Residue swaps in a minibinder for a DUF3717 protein

The target is a DUF3717 domain-containing protein from Pseudomonadota.

Target sequence: MNETVYSIEKIERAVNYWRGVEGPHDGVSLGETASRLANVYGNMIFTHEAVIAARDLDQALIGKIELAIKQQSLPLL

Starting binder sequence: GDDDEDDEEVIRLLRAIMRSAASQGIDVDKEEFEEAFEEVLRRLGIDMSDEEAEELFEEIWEEVKAEQ

The predicted pose of the binder on its target:
Amino acid sequence: MNETVYSIEKIERAVNYWRGVEGPHDGVSLGETASRLANVYGNMIFTHEAVIAARDLDQALIGKIELAIKQQSLPLL
Amino acid sequence: GDDDEDDEEVIRLLRAIMRSAASQGIDVDKEEFEEAFEEVLRRLGIDMSDEEAEELFEEIWEEVKAEQ
């Protein structure tokens, strides 16, 4: 089994999830989680990385990414 | 979307992505910064004219350089 990695697409979706969850936008800044994920996303863009290893991410941020993925992946019936 | 708060939110996101990557000490020149900007526009599906995109890019670039 390979180590856990997140594709840039998953990071992107996590950014979108958390900027929506962190409430109505107050005009000028992202919420804390969305901002941290935007940093990860931007770094991946600038370094041309298609994936990032979970070991390179802060543990708290991993939890936020996992929650975003789970919420977007849950079937709704 | 035609024009609404969603576009403004996405533009704020784009600005945050570009500014925070630069603030992390990523060593990029203007050409690389512009390539990244255009890639982010494409990936996020931001519908922006070439003229609007150029104006926004220059604004962001100047902000980043001013913080250097």

All structures and effects on binding here are a computer model's predictions, not measurements.

The first candidate makes the swaps F33V and E39I in the binder's second helix, and the pair is predicted to be severely damaging. The positions still meet target F46 and I45, respectively, but the binder shifts, its M18 leaving F46 and its Q24 losing a hydrogen bond to target N39. Either swap could be responsible. The starting design remains the baseline, against which candidates are built and judged until one improves on it.

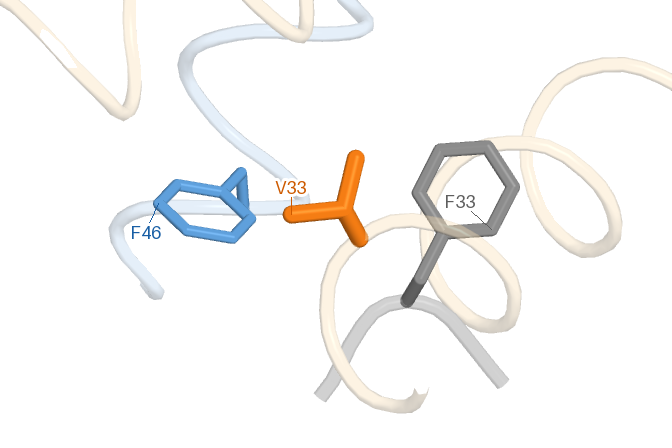
F33V beside target F46, with the old side chain gray, the new one orange and the target's residues blue. In every panel, a dashed line is a polar contact in that particular model; some don't hold up in repeat predictions, and the text doesn't count them.

A21P, in the first helix, is predicted to be advantageous and enters the baseline. Like alanine, proline rests against target F46. Neighboring binder S20 gains contact with target G42 and a hydrogen bond to the N43 backbone, while binder Q24 loses its bond. The rigid ring may reseat this stretch of helix.

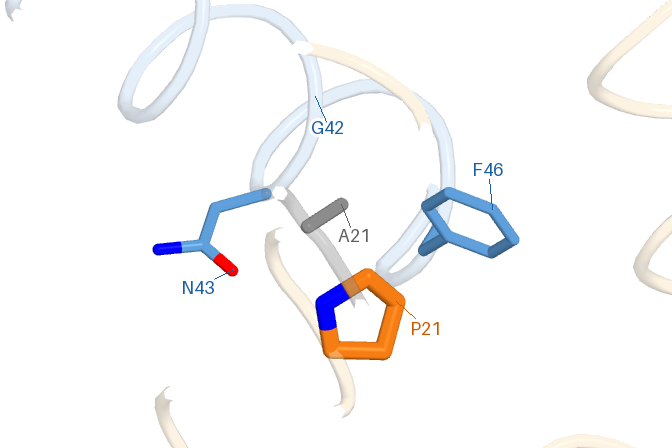
A21P with target G42, N43 and F46.

Further along that helix, Q24A is predicted to be tolerated, with no real change, and is not kept. Both side chains only graze target N43, so the glutamine probably has little left to contribute.

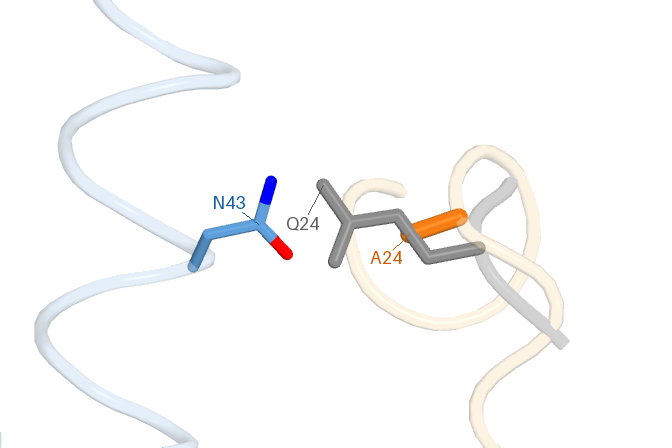
Q24A near target N43.

Pairing R12A in the first helix with I26R in the loop is predicted to be advantageous, and both swaps join the baseline. Alanine withdraws from target V28 and S29, while the new arginine hydrogen-bonds to target N43 where isoleucine had no stable partner. That bond is a plausible source of the gain, though neither swap is tested alone.

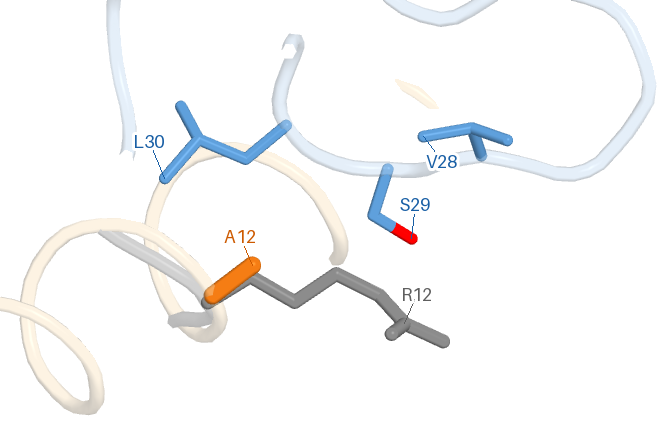
R12A with target V28, S29 and L30.

V28T in the loop with L44W in the second helix is predicted to be highly damaging. Threonine stays on target F46, and tryptophan adds target V15, N16 and a hydrogen bond to Y41. More contact need not help: the bulky ring, or a hydroxyl beside F46, may disturb the fit, as binder S20 loses a bond to target G42.

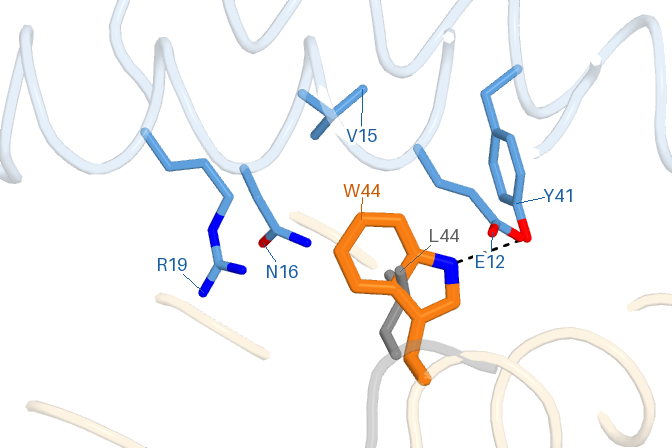
L44W among target E12, V15, N16, R19 and Y41.

E8P, early in the first helix, is predicted to be neutral. Glutamate only brushes target S29, whereas proline lies against target V28. This contact apparently adds little, and the baseline stands.

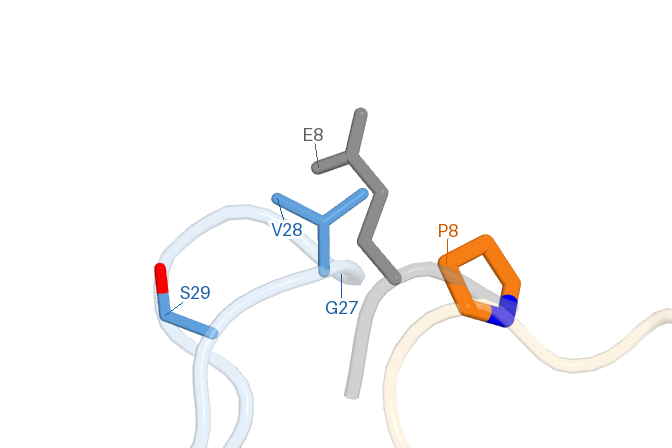
E8P beside target G27, V28 and S29.

Combining E8P, S20A and L44M is predicted to be tolerated, without a gain to carry forward. Proline again reaches target V28, and methionine takes over leucine's contacts with target E12 and Y41. Alanine stays against target N39, G42 and N43 but lacks serine's hydrogen bonds.

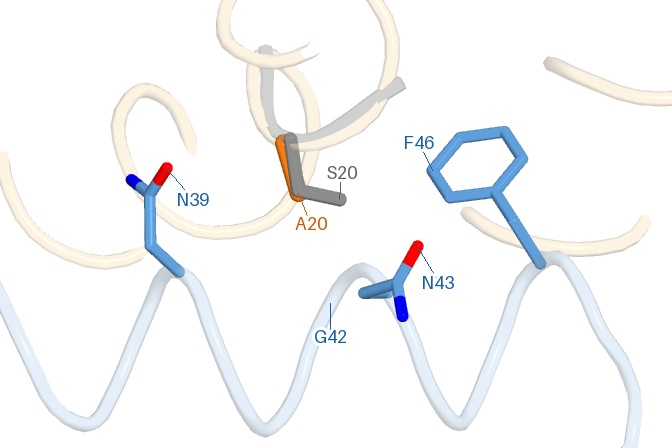
S20A with target N39, G42, N43 and F46.

The candidate with E8L, R26Y and V40M is predicted to be damaging. Leucine reaches target V28, and methionine adds target Y41 to valine's contact with I45. Tyrosine leans on target N43 and F46 but gives up arginine's hydrogen bond. That loss, or crowding by the larger residue at 40, may outweigh the added hydrophobic contact.

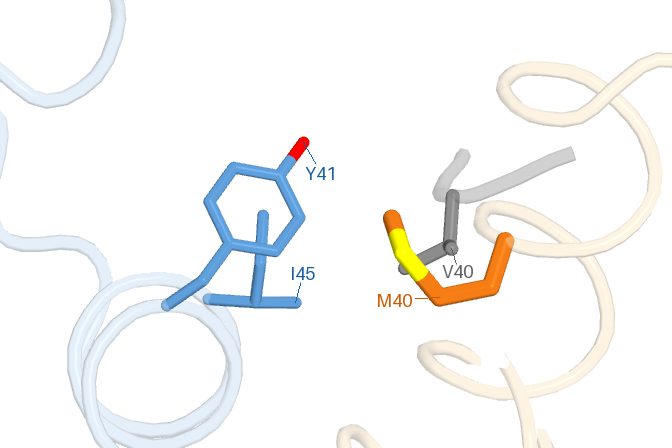
V40M next to target Y41 and I45.

Together, the first-helix swaps E8D, E9R and L13F are predicted to be severely damaging. Binder E9 had a salt bridge with target R19; arginine removes it and brings a like charge, a likely cause. Phenylalanine trades target L30 for V15 and A38 and may also contribute, while aspartate finds no lasting partner.

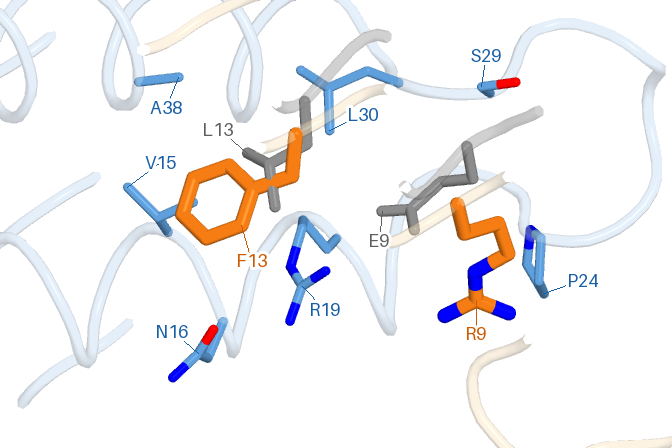
E9R and L13F with target residues including V15, R19, P24, L30 and A38.

For E9D, I17T and D27T, the predicted effect is damaging. Aspartate keeps the negative charge but loses the bridge to target R19, presumably because it is shorter. At 17, the smaller, more polar threonine exchanges target A38 for G42 while staying on Y41. Binder loop position 27 has no stable contact either way.

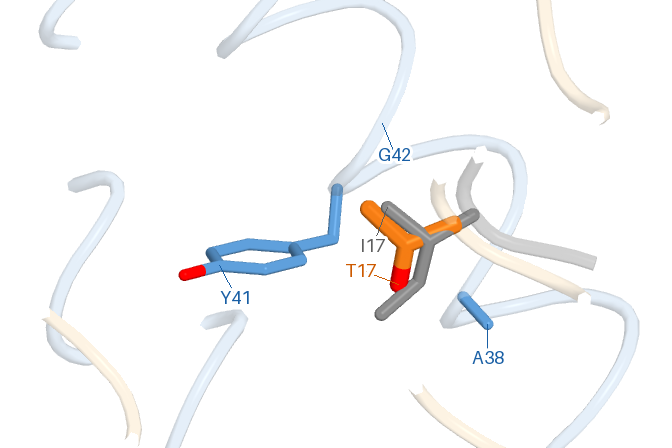
I17T with target A38, Y41 and G42.

On its own, S20A is predicted to be neutral, so serine stays. Alanine keeps the contacts with target N39, G42 and N43 without bonding to their backbone. This suggests that fitting the space matters more here than the hydroxyl does.

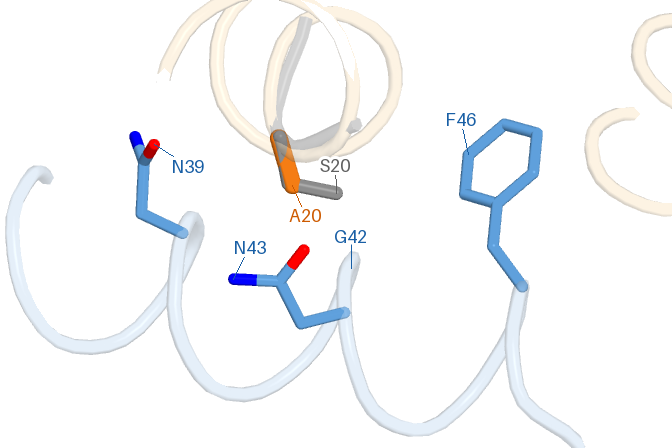
S20A beside target N39, G42, N43 and F46.

The combination of A16V, F33V and L44M is predicted to be advantageous and becomes the baseline. In the first helix, V16 settles against target L30, A38 and N39, which alanine hardly reached. Binder M44 adds target V15, and binder V33 retains target F46. Fuller hydrophobic packing may explain the gain, but no swap can be credited alone. F33V also appeared in the first candidate, so its presence does not by itself decide the outcome.

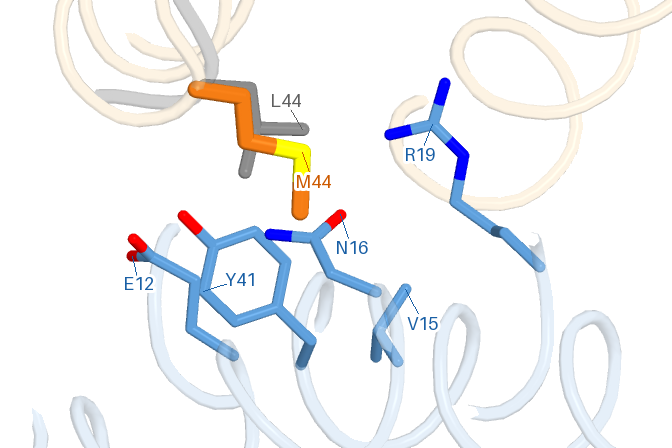
L44M among target E12, V15, N16, R19 and Y41.

E5Q, A36I and R43E are jointly predicted to be damaging. In the second helix, binder R43 lay against target I8 and formed a salt bridge with target E12; glutamate puts a negative charge there instead, so repulsion is a reasonable explanation. Glutamine also loosens contact with target P24, while isoleucine adds target I45.

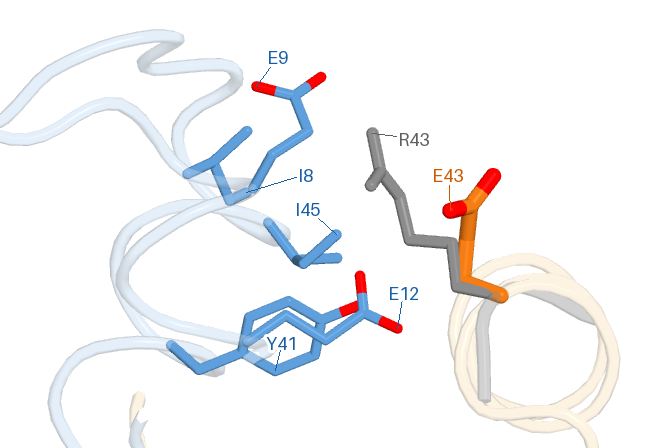
R43E with target I8, E9, E12, Y41 and I45.

With E8D and M18N, the change is predicted to be damaging. Binder position 8 had little contact to lose, but M18 lay against the ring of target F46, which asparagine scarcely reaches. Replacing that long hydrophobic side chain with a short polar one is the likelier cause.

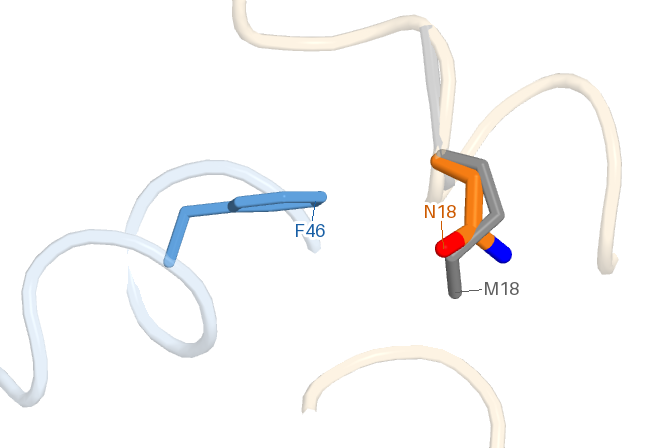
M18N near target F46.

A candidate carrying V10N, P21I and E32L is predicted to be strongly damaging. Isoleucine adds target G42, and leucine closes onto target F46. Asparagine hydrogen-bonds to target R19, while binder E9 loses its salt bridge to that same arginine. The new bond may displace a more valuable one, although removing the proline could matter too.

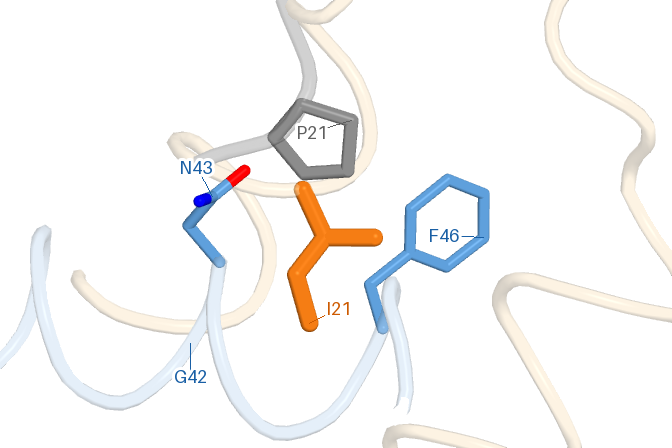
P21I with target G42, N43 and F46.

E9L, S20Q and V28L together are predicted to be severely damaging. Binder L9 cannot form the salt bridge to target R19, glutamine loses serine's hydrogen bonds to target G42 and N43, and binder L28 leaves target F46. The whole binder moves, making the individual costs hard to separate.

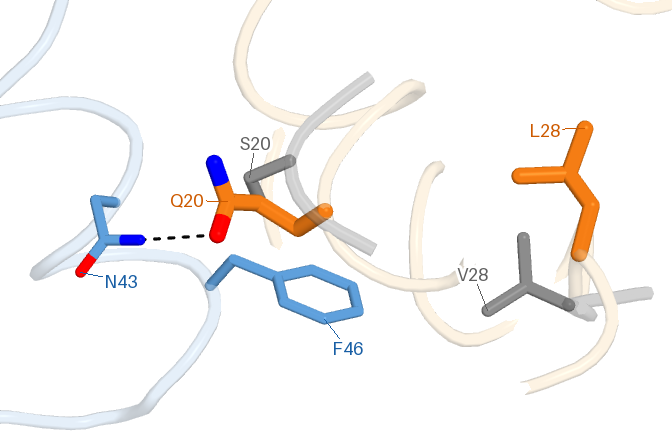
S20Q and V28L with target N43 and F46, the old binder laid onto the new pose.

Introducing L13F, S20K and E32D is predicted to be highly damaging. Phenylalanine spreads onto target V15, L30 and A38, and aspartate, like glutamate, only skims target F46. Lysine loses serine's close fit and merely grazes target N39. Since alanine is tolerated at 20, length may be the problem, though L13F has also appeared only in candidates that fare badly.

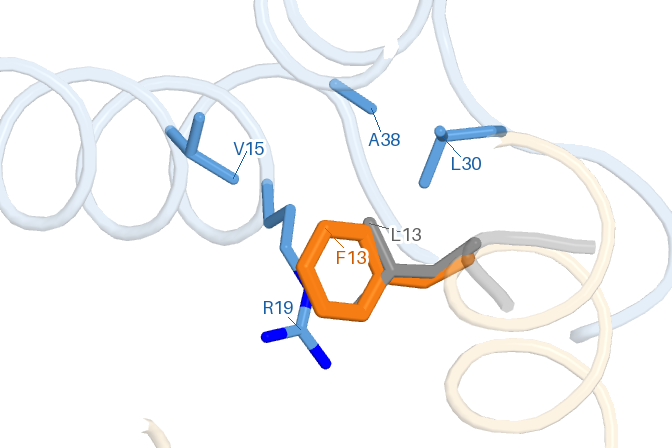
L13F among target V15, R19, L30 and A38.

The pair E5K and I17N is predicted to be strongly damaging. Lysine lets go of target P24, and asparagine keeps target G42 but loses A38 and Y41. As with threonine at 17, a polar side chain seems ill suited to this hydrophobic patch, though neither is tested alone.

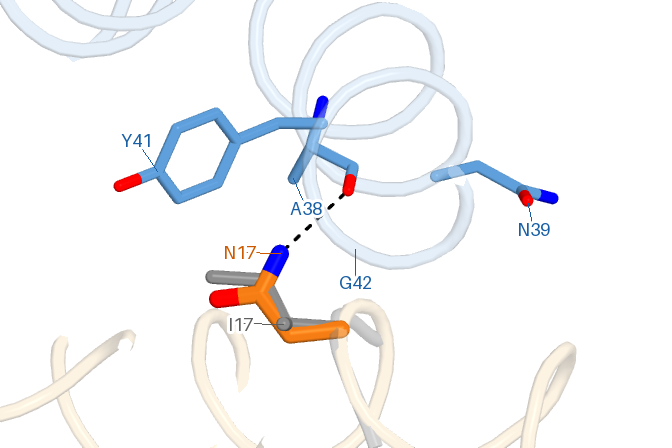
I17N with target A38, N39, Y41 and G42.

E9I alone is predicted to be severely damaging. Isoleucine touches target V15, R19 and L30, but the salt bridge is gone and the binder shifts, pulling its V16 off target L30 and A38. This single swap is the clearest sign that the glutamate helps hold the first helix in place.

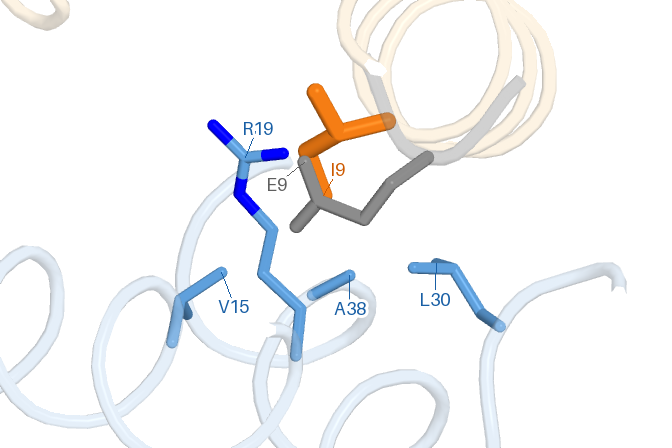
E9I with target V15, R19, L30 and A38, the old binder laid onto the new pose.

The best design carries R12A, A16V, A21P, I26R, F33V and L44M. It is predicted to be far better than the start, and its interface is modelled with confidence.

Final binder sequence: GDDDEDDEEVIALLRVIMRSPASQGRDVDKEEVEEAFEEVLRRMGIDMSDEEAEELFEEIWEEVKAEQ

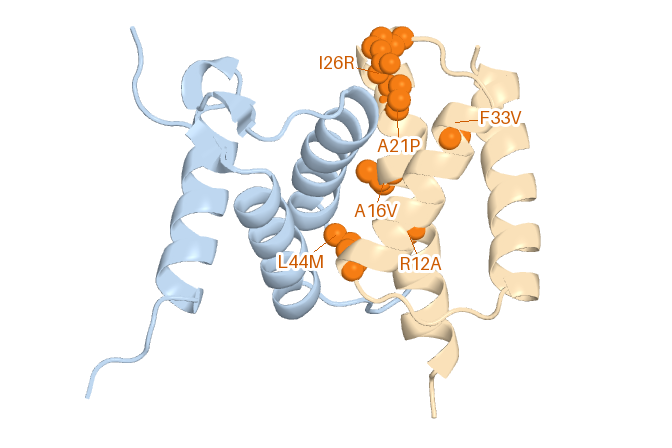
The final complex, with the target pale blue, the binder pale orange and side chains that differ from the start as orange spheres.

Against this target, the predictions favor complementary charges: glutamate at binder position 9 for target R19 and, less certainly, arginine at 43 for target E12. They also favor moderately sized hydrophobic side chains, with binder V16 on target L30 and A38, binder I17, V40 and M44 around target Y41, and binder M18, P21, V28, V33 and A36 around target F46. Of these, only the proline's benefit is shown in isolation. Near target N43, they favor a small serine or alanine at binder position 20, and possibly arginine at 26.

The predictions argue most clearly against losing the salt bridge at binder position 9. On the weaker evidence of combined swaps, they also disfavor polar residues at 17 and 18, long ones at 20, a negative charge at 43, and bulky aromatics at 13 and 44, even where those add contacts.